# Mutating a minibinder against an AraC family regulator

An aspartate on a target loop, followed by a second aspartate at the start of a strand, gave this site an acidic center, with hydrophobic side chains nearby. The target was an AraC family transcriptional regulator from Pseudomonadota, and the binder was a helical miniprotein of 63 residues. All structures and binding effects here were model predictions, and experiments might show otherwise.

Target sequence: MPICPPFFETVAIPQDRSLLVFDRRLPEFPFNWHYHPEFELTLTVGSRGMRFVGDDVGQYDDCDLVLIAPNVPHAFQSQELLRGASEHRAVVSWFAQGWIEGLIRLVPELSQVAGLLAEARRGLRFAPETAGRLRARILSLGALAPLEQVMGLQGLLAELAASDRTPLASGEVLVSNLPHDRLRLQKVLDHLHATYDQPLRLRPICDLVHLTESQLQRVFKRSTRMSITAYVAQLRLGRACQMLAQTEAPIGQIAQDSGFPDAAEFARRFRQARGVTPTAYRKAFRGGL

Starting binder: MRILLQFIGVMANIGSISPRALRLLLRRYGKEALLEALEYFAREYRDDPEAYAFARRAIRRVR

Backbone model:
Amino acid sequence: MPICPPFFETVAIPQDRSLLVFDRRLPEFPFNWHYHPEFELTLTVGSRGMRFVGDDVGQYDDCDLVLIAPNVPHAFQSQELLRGASEHRAVVSWFAQGWIEGLIRLVPELSQVAGLLAEARRGLRFAPETAGRLRARILSLGALAPLEQVMGLQGLLAELAASDRTPLASGEVLVSNLPHDRLRLQKVLDHLHATYDQPLRLRPICDLVHLTESQLQRVFKRSTRMSITAYVAQLRLGRACQMLAQTEAPIGQIAQDSGFPDAAEFARRFRQARGVTPTAYRKAFRGGL
Amino acid sequence: MRILLQFIGVMANIGSISPRALRLLLRRYGKEALLEALEYFAREYRDDPEAYAFARRAIRRVR
């Protein structure tokens, strides 16, 4: 794929929670170039592969620990299982920018964490010694009671703020910092990501970027090598995969909530894109892909 | 070539490539293969000024 715009990923932090810890275990990490408005602290285990953060690409290995700020594009693509590992594993902690910024305002002793979070706009890789020291605490974080998770994350961030780290991207890689023509494309992408679960309407997008429909289609296809319709279908399928993995929702509800007109169309599109039925995908994911 | 073009496509969307990333690609694929992929990308995107300019800048950094 020539130009590869990042995919918006919905992180569903529950309304009664401050963070979400996900212990991702897969037979492989596929290339998933994405962004989200949450901070991400990610520890990879038993896996070796390529890490993409902003304009940086590097190799990650066992016990690689990175902190990524909101809306910084990133991906982890596995290449090799390490000796003794049976699966690729990443323990991912997401937390909202507003939450942690509010906490720092109320707790002056956390002021050094503000600097850490600002630096994370470039992506931060922590020294191996730091990652090794914190490994067990990170691996166990998701199994703690909700209050203990919140306290544990704060302690981790405080220690990380005092630890050696290396910026990854050559500068702050935020959506607002994209070149002018890319900013227009990103505005289109952001709108599509916010509305993909609804019927596609080009007029609001045209108004947003001051283009006719034919100009919009042409600009979008030129940069992405993909039609807007195909891109929206990809977003809908991505949401559906997430819901299949993370919820017990009936297949028909997932189809509707992802923006498909009916369950039969959803099942057909899903099989075409993923090679298996939605039910088989859910079963395989829970049975340990 | 396909994996290398994927890396280039990601960096072209951003409009830059970090020095560390460039060194990694040079080490992993070699100068000749990297230049071939960048030239291919430039030809494919000659109608996209920002993507073309990115590719030309990257070619200069490799040479």
């Amino acid at each position: 794929m020539p130009i590869c715009p990042p995919f918006f990923e919905t992180v569903a932090i529950p309304q009664d929670r401050s963070l979400l810890v996900f212990d991702r275990r897969l037979p492989e990490f596929p290339f998933n170039w994405h962004y989200h408005p949450e901070f991400e602290l990610t520890l990879t285990v038993g896996s070796r592969g390529m890490r993409f953060v902003g304009d940086d690409v590097g190799q990650y290995d066992d016990c690689d620990l990175v902190l990524i700020a909101p809306n910084v594009p990133h991906a982890f693509q596995s290449q090799e299982l390490l000796r003794g590992a049976s699966e690729h594993r990443a323990v991912v902690s997401w937390f909202a920018q507003g939450w942690i910024e509010g906490l720092i305002r109320l707790v002056p002793e956390l002021s050094q964490v503000a600097g850490l979070l600002a630096e994370a706009r470039r992506g931060l890789r922590f020294a191996p010694e730091t990652a090794g020291r914190l490994r067990a605490r990170i691996l166990s974080l998701g199994a703690l009671a909700p209050l203990e998770q919140v306290m544990g994350l704060q302690g981790l961030l405080a220690e990380l703020a005092a630890s050696d780290r290396t910026p990854l991207a050559s500068g702050e890689v935020l959506v607002s910092n994209l070149p002018h023509d890319r900013l227009r494309l990103q505005k289109v992408l952001d709108h599509l990501h916010a509305t993909y679960d609804q019927p596609l309407r080009l007029r609001p997008i045209c108004d947003l970027v001051h283009l006719t429909e034919s100009q919009l289609q042409r600009v979008f296809k030129r940069s992405t090598r993909m039609s807007i319709t195909a891109y929206v279908a990809q977003l809908r399928l991505g949401r559906a995969c997430q819901m299949l993995a993370q919820t017990e929702a009936p297949i028909g509800q997932i189809a509707q909530d992802s923006g498909f007109p009916d369950a039969a169309e959803f099942a057909r599109r899903f099989r075409q894109a993923r090679g298996v039925t939605p039910t088989a995908y859910r079963k395989a994911f829970r049975g340990g892909l | 070539m396909r994996i290398l073009l994927q890396f280039i496509g990601v960096m072209a969307n951003i409009g830059s490539i970090s020095p560390r990333a460039l060194r990694l690609l040079l080490r992993r694929y070699g100068k000749e293969a990297l230049l071939e992929a960048l030239e291919y990308f430039a030809r494919e995107y000659r109608d996209d000024p920002e993507a073309y300019a990115f590719a030309r800048r990257a070619i200069r950094r490799v040479r």

The binder's first helix lay against target residues I3 to P5, F31, W33 and F52. The loop after it met the aspartates, D55 and D56, and the second helix reached V57 and Q59. Each design was compared with the baseline, the best binder up to that point.

## Design 1: I14N and E50D

Mutating I to N at position 14 and E to D at position 50 was disfavored by the calculation. No reliable pose emerged. Binder I14, in the first helix, had rested against target W33, D55 and V173, a partly hydrophobic pocket that a polar amide probably suited less well. Binder E50 had sat near target D181, and aspartate preserved that like charge. The baseline stayed.

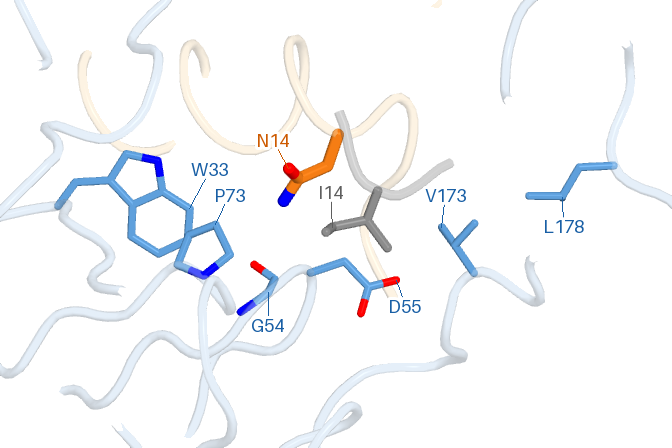
I14N beside target W33, D55 and V173, with the old side chain gray, the new one orange and target residues blue. Throughout, dashed lines are the polar contacts of just the one model drawn; only those that persist from model to model count as bonds in the text.

## Design 2: N13D and S16Q

With N to D at position 13 and S to Q at position 16, the design was expected to be a weaker binder and was dropped. It could not be placed with confidence. Binder N13 had touched target I3, C4 and P5, while loop residue S16 had hydrogen-bonded to target D55. A charge against nonpolar residues or an overlong hydrogen-bond donor could each have been costly.

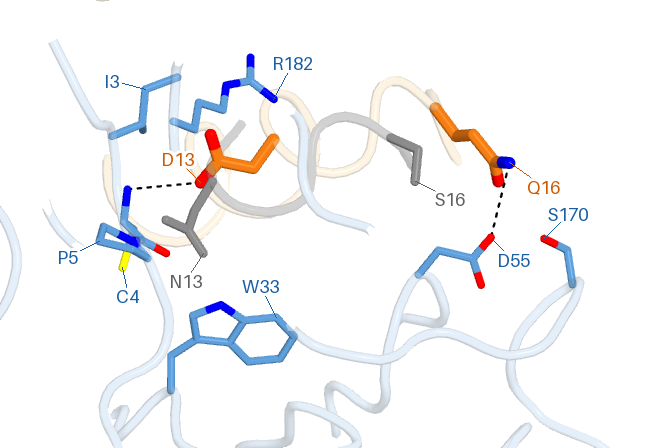
N13D and S16Q with target I3, C4, P5 and D55.

## Design 3: R20D and Y45F

The calculation strongly disfavored R to D at position 20 combined with Y to F at position 45. The pose became uncertain, and neither mutation was kept. Binder R20, in the second helix, had formed a salt bridge with target D56 and hydrogen bonds to the backbone of P167 and L168; aspartate would instead face a like charge. Binder Y45, in the third helix, had hydrogen-bonded to the backbone of target I3 and S223, and phenylalanine lacks its hydroxyl.

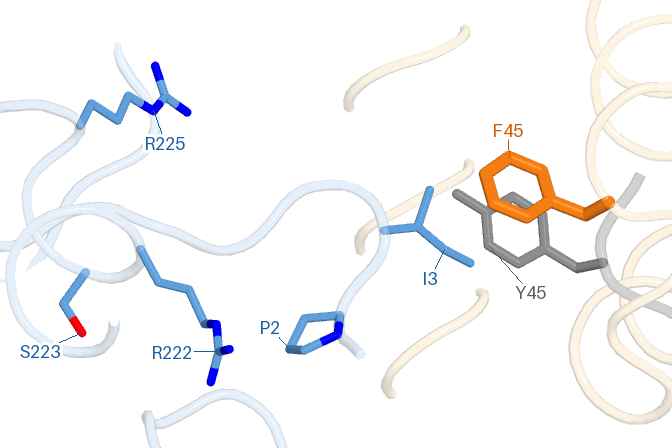
Y45F near target P2, I3, S223 and R225.

## Design 4: M11W and L24F

M to W at position 11, together with L to F at position 24, gave a design expected to be a much stronger binder. In the first helix, W11 kept methionine's contacts with target D55 and V57, reached F52 and hydrogen-bonded to the G54 backbone. In the second, F24 covered target M50 as well as the V57 that leucine had touched. The broad rings plausibly filled out the hydrophobic face of these strands, though their shares of the gain were not separated. This became the baseline.

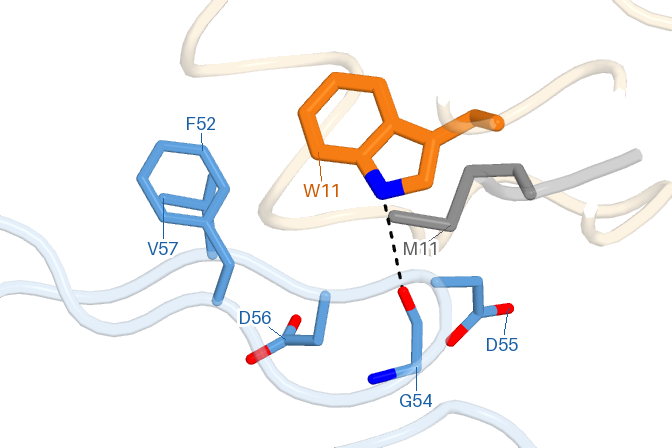
M11W among target F52, G54, D55 and V57.

## Design 5: F7R and I17V

Changing F to R at position 7 and I to V at position 17 was heavily disfavored. Binder F7, in the first helix, had leaned on target F52. Arginine touched F31 and F52 and hydrogen-bonded to Q77, but perhaps paid too much for bringing a charge into a hydrophobic patch. Either residue at loop position 17 only grazed target D55. The baseline was retained.

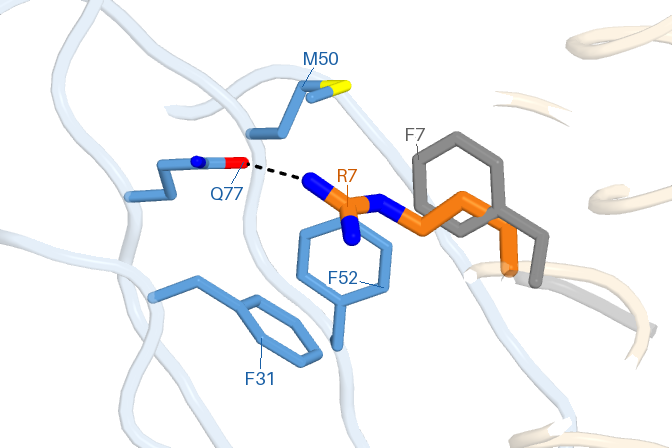
F7R with target F31, F52 and Q77.

## Design 6: A21G

The single mutation A to G at position 21 was favored by the calculation and carried forward. Alanine, in the second helix, had pressed against target D56, whereas glycine only brushed D56 and V57. Elsewhere, binder Q6 gained contacts with target F31 and Q77 and binder F7 reached V57, while W11 lost its contacts with F52, G54 and D55. Glycine usually destabilizes helices, but removing the methyl group may have let this one settle more comfortably against the strand.

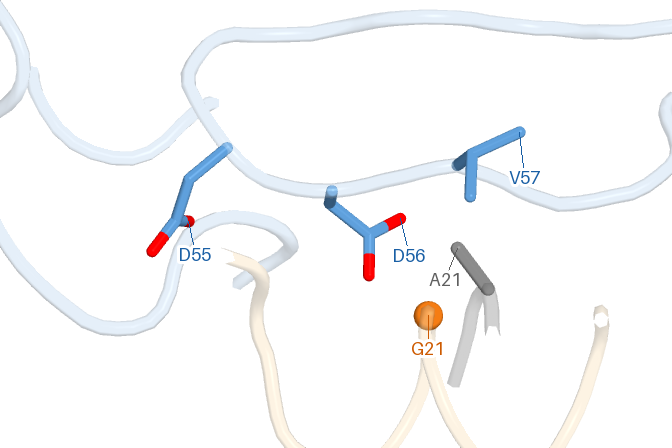
A21G next to target D55, D56 and V57.

## Design 7: L5M and I14M

A far weaker binder was expected from L to M at position 5 and I to M at position 14. Binder M5 mostly let go of target M1, which leucine had touched. M14 kept isoleucine's partners and added target G54, P73 and N177, while binder R20 lost its hydrogen bond to the L168 backbone. The wider reach did not rescue the pair, possibly because a compact, branched side chain fitted the pocket better. Both mutations were discarded.

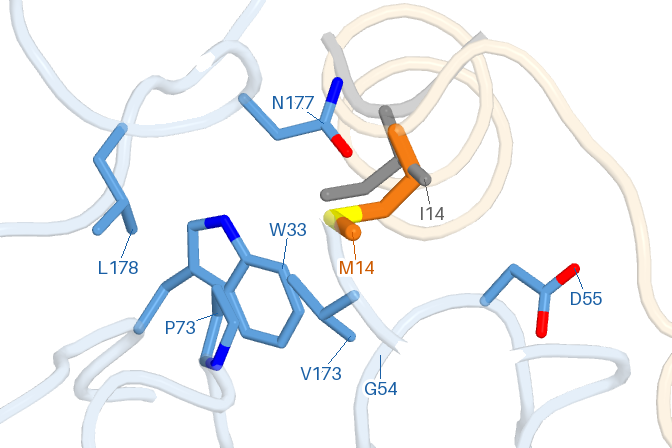
I14M surrounded by target W33, G54, D55, P73, V173 and N177.

## Design 8: S16H and F24Y

The pairing of S to H at position 16 with F to Y at position 24 was sharply disfavored, leaving the baseline in place. Binder H16 still hydrogen-bonded to target D55 but now also pressed against it, perhaps crowding the loop. Y24 covered target M50, V57, G58 and Q59 just as phenylalanine had. Binder R28 lost its hydrogen bonds to target Q59 and Q79, and R20 came near the like charge of target R51.

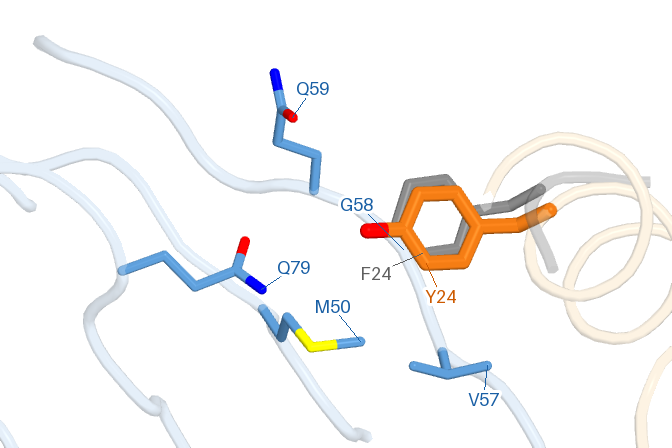
F24Y over target M50, V57, G58 and Q59.

## Design 9: S18F and F41L

Introducing S to F at position 18 and F to L at position 41 was expected to make a much weaker binder. Loop residue S18 had made a backbone hydrogen bond with target D55 and another hydrogen bond to D56. Phenylalanine reached target A169 and S170 but lost both bonds, probably a poor trade beside carboxylates. L41 still touched target I3, although the backbone bond between binder G9 and target C4 disappeared. The design was set aside.

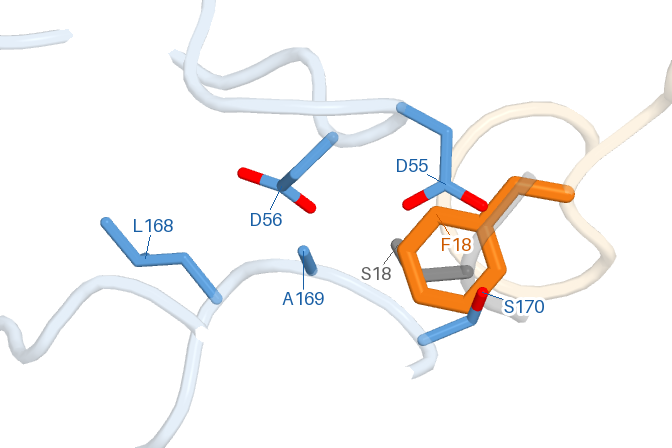
S18F beside target D55, D56, A169 and S170.

## Design 10: R28K

R to K at position 28 left the predicted binding essentially unchanged. Arginine, in the second helix, had hydrogen-bonded to target Q59 and Q79, and lysine only skimmed them. Those bonds apparently contributed little on balance, as is common for polar contacts that compete with water. The baseline kept R28.

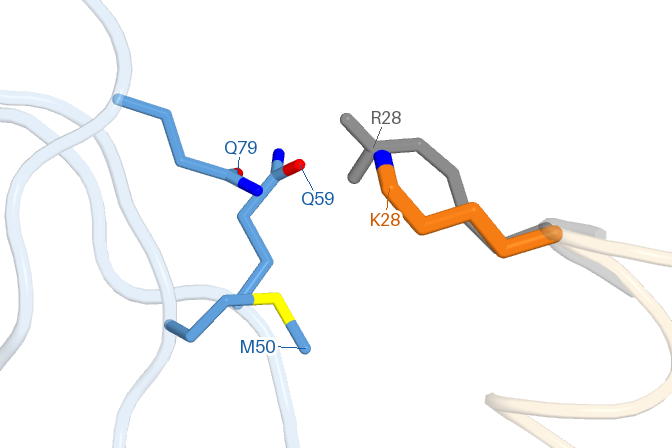
R28K near target M50, Q59 and Q79.

## Design 11: S18P and E50K

The calculation weighed heavily against S to P at position 18 with E to K at position 50. No trustworthy pose was found. Proline has neither a backbone NH nor a hydroxyl, so it probably could not reproduce serine's bonds to target D55 and D56. Lysine should in principle have relieved the repulsion from target D181, but any benefit was hidden. Neither was adopted.

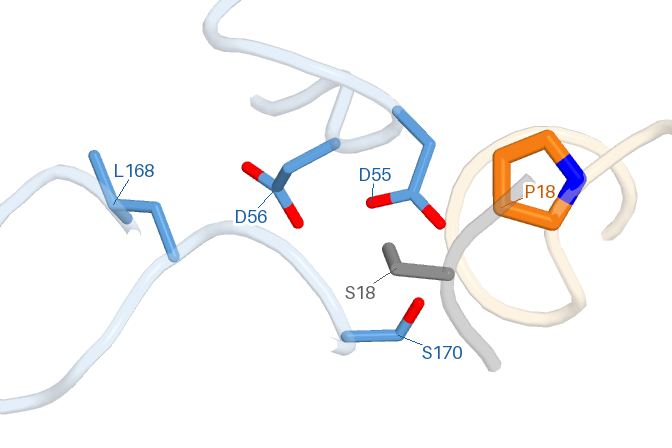
S18P with target D55, D56, L168 and S170.

## Design 12: N13M and I17H

The design carrying N to M at position 13 and I to H at position 17 was expected to be a far weaker binder. Binder M13 kept target P5 but exchanged C4 for I3 and R182, and the backbone bond from binder G9 to target C4 was lost. The longer side chain may have displaced the target's N-terminal segment. H17, like isoleucine, had only marginal contact with target D55. The baseline stood.

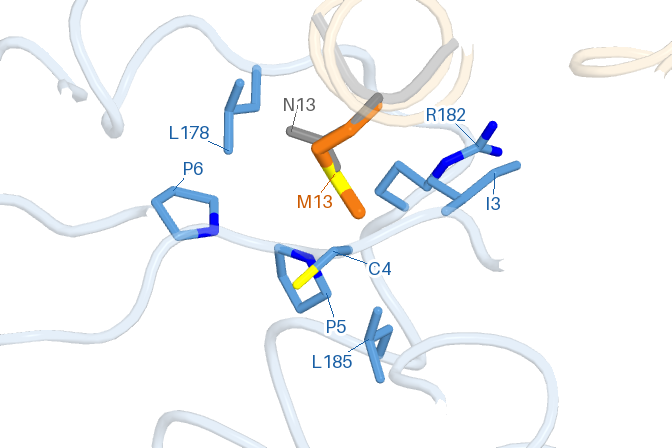
N13M among target I3, C4, P5 and R182.

## Design 13: I3E and R28K

Combining I to E at position 3 with R to K at position 28 was favored, and both entered the baseline. Binder K28 lay against target M50 and hydrogen-bonded to Q79, giving up arginine's bond to Q59. Binder F7 gained target F31, and W11 regained F52 and D55. Since R28K alone had been neutral on the same baseline, I3E appeared to make the difference, alone or in concert with lysine. Its own contacts did not explain why: isoleucine had hardly reached target Q79, and glutamate only grazed Q77 and Q79.

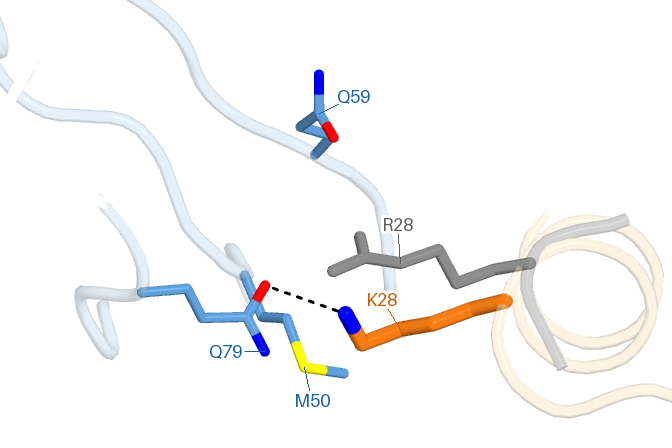
R28K alongside target M50, Q59 and Q79.

## Design 14: F24Y and D48R

F to Y at position 24 plus D to R at position 48 was neither favored nor disfavored, so the baseline remained. Tyrosine again matched phenylalanine's contacts. Binder loop residue D48 had bridged to target R182 while sitting near D181, and arginine gave up both the attraction and the repulsion, which may have cancelled. The result cast suspicion on S16H in design 8, although the baseline and partner mutation differed.

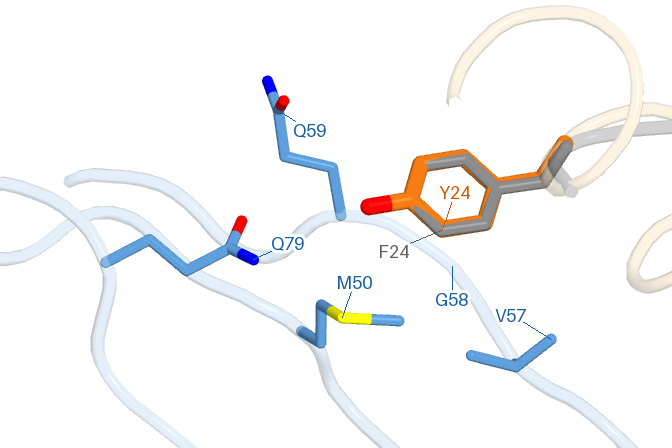
F24Y against target M50, V57, G58 and Q59.

## Design 15: G21A and F24L

Reverting G to A at position 21 and F to L at position 24 was strongly disfavored and was not carried forward. Binder A21 pressed on target D56 and V57, while L24 retained only V57 from phenylalanine's broad footprint. Binder Q6 and F7 both lost target F31. This agreed with the earlier preference for glycine and suggested, without isolating it, that the ring at position 24 mattered.

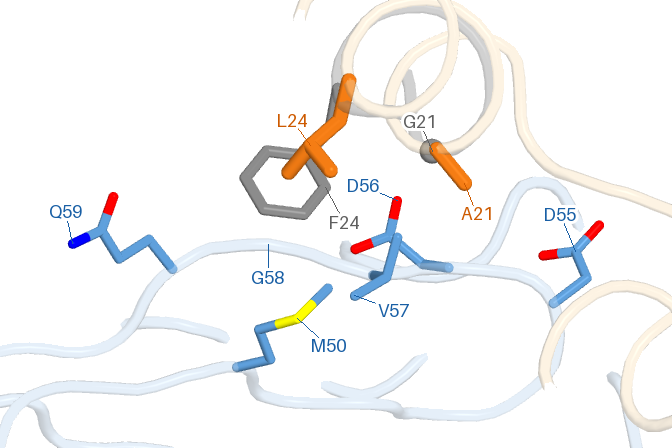
F24L and G21A with target M50, D56, V57, G58 and Q59.

## The best design and what the target wants

Design 13 was the best overall, carrying I3E, M11W, A21G, L24F and R28K. It had a confidently modelled interface and was expected to be a much stronger binder than the start.

Final binder: MRELLQFIGVWANIGSISPRGLRFLLRKYGKEALLEALEYFAREYRDDPEAYAFARRAIRRVR

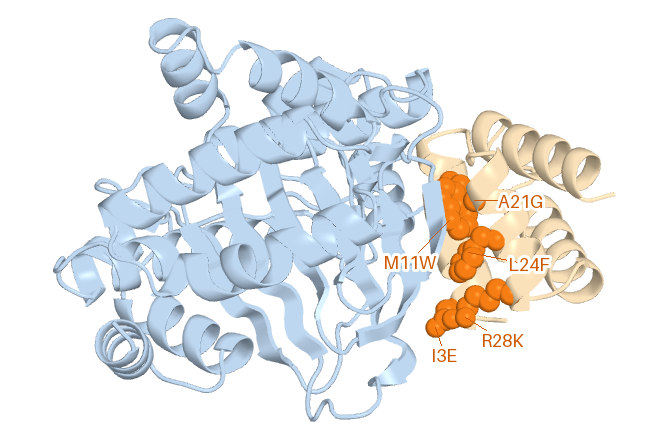
The final complex, with the target pale blue, the binder pale orange and mutated side chains as orange spheres.

The predictions favored aromatic side chains at binder positions 7, 11 and 24 over the target's F31, M50, F52 and V57, with glycine at 21 leaving room beside D56. They also favored keeping I14 against target W33 and V173, and N13, Y45 and the G9 backbone bond along the target's N-terminus. At the acidic center, they favored small hydrogen-bonding serines at 16 and 18 and a positive R20. Glutamate at 3 was favored alongside K28, while positions 28 and 48 seemed tolerant.

Most of these preferences were inferred from paired mutations. With that caution, the predictions argued against a charge at 7, an acid at 20, bulk or proline in place of the loop serines, and trading hydrogen bonds to the target's D55 and D56 for extra packing.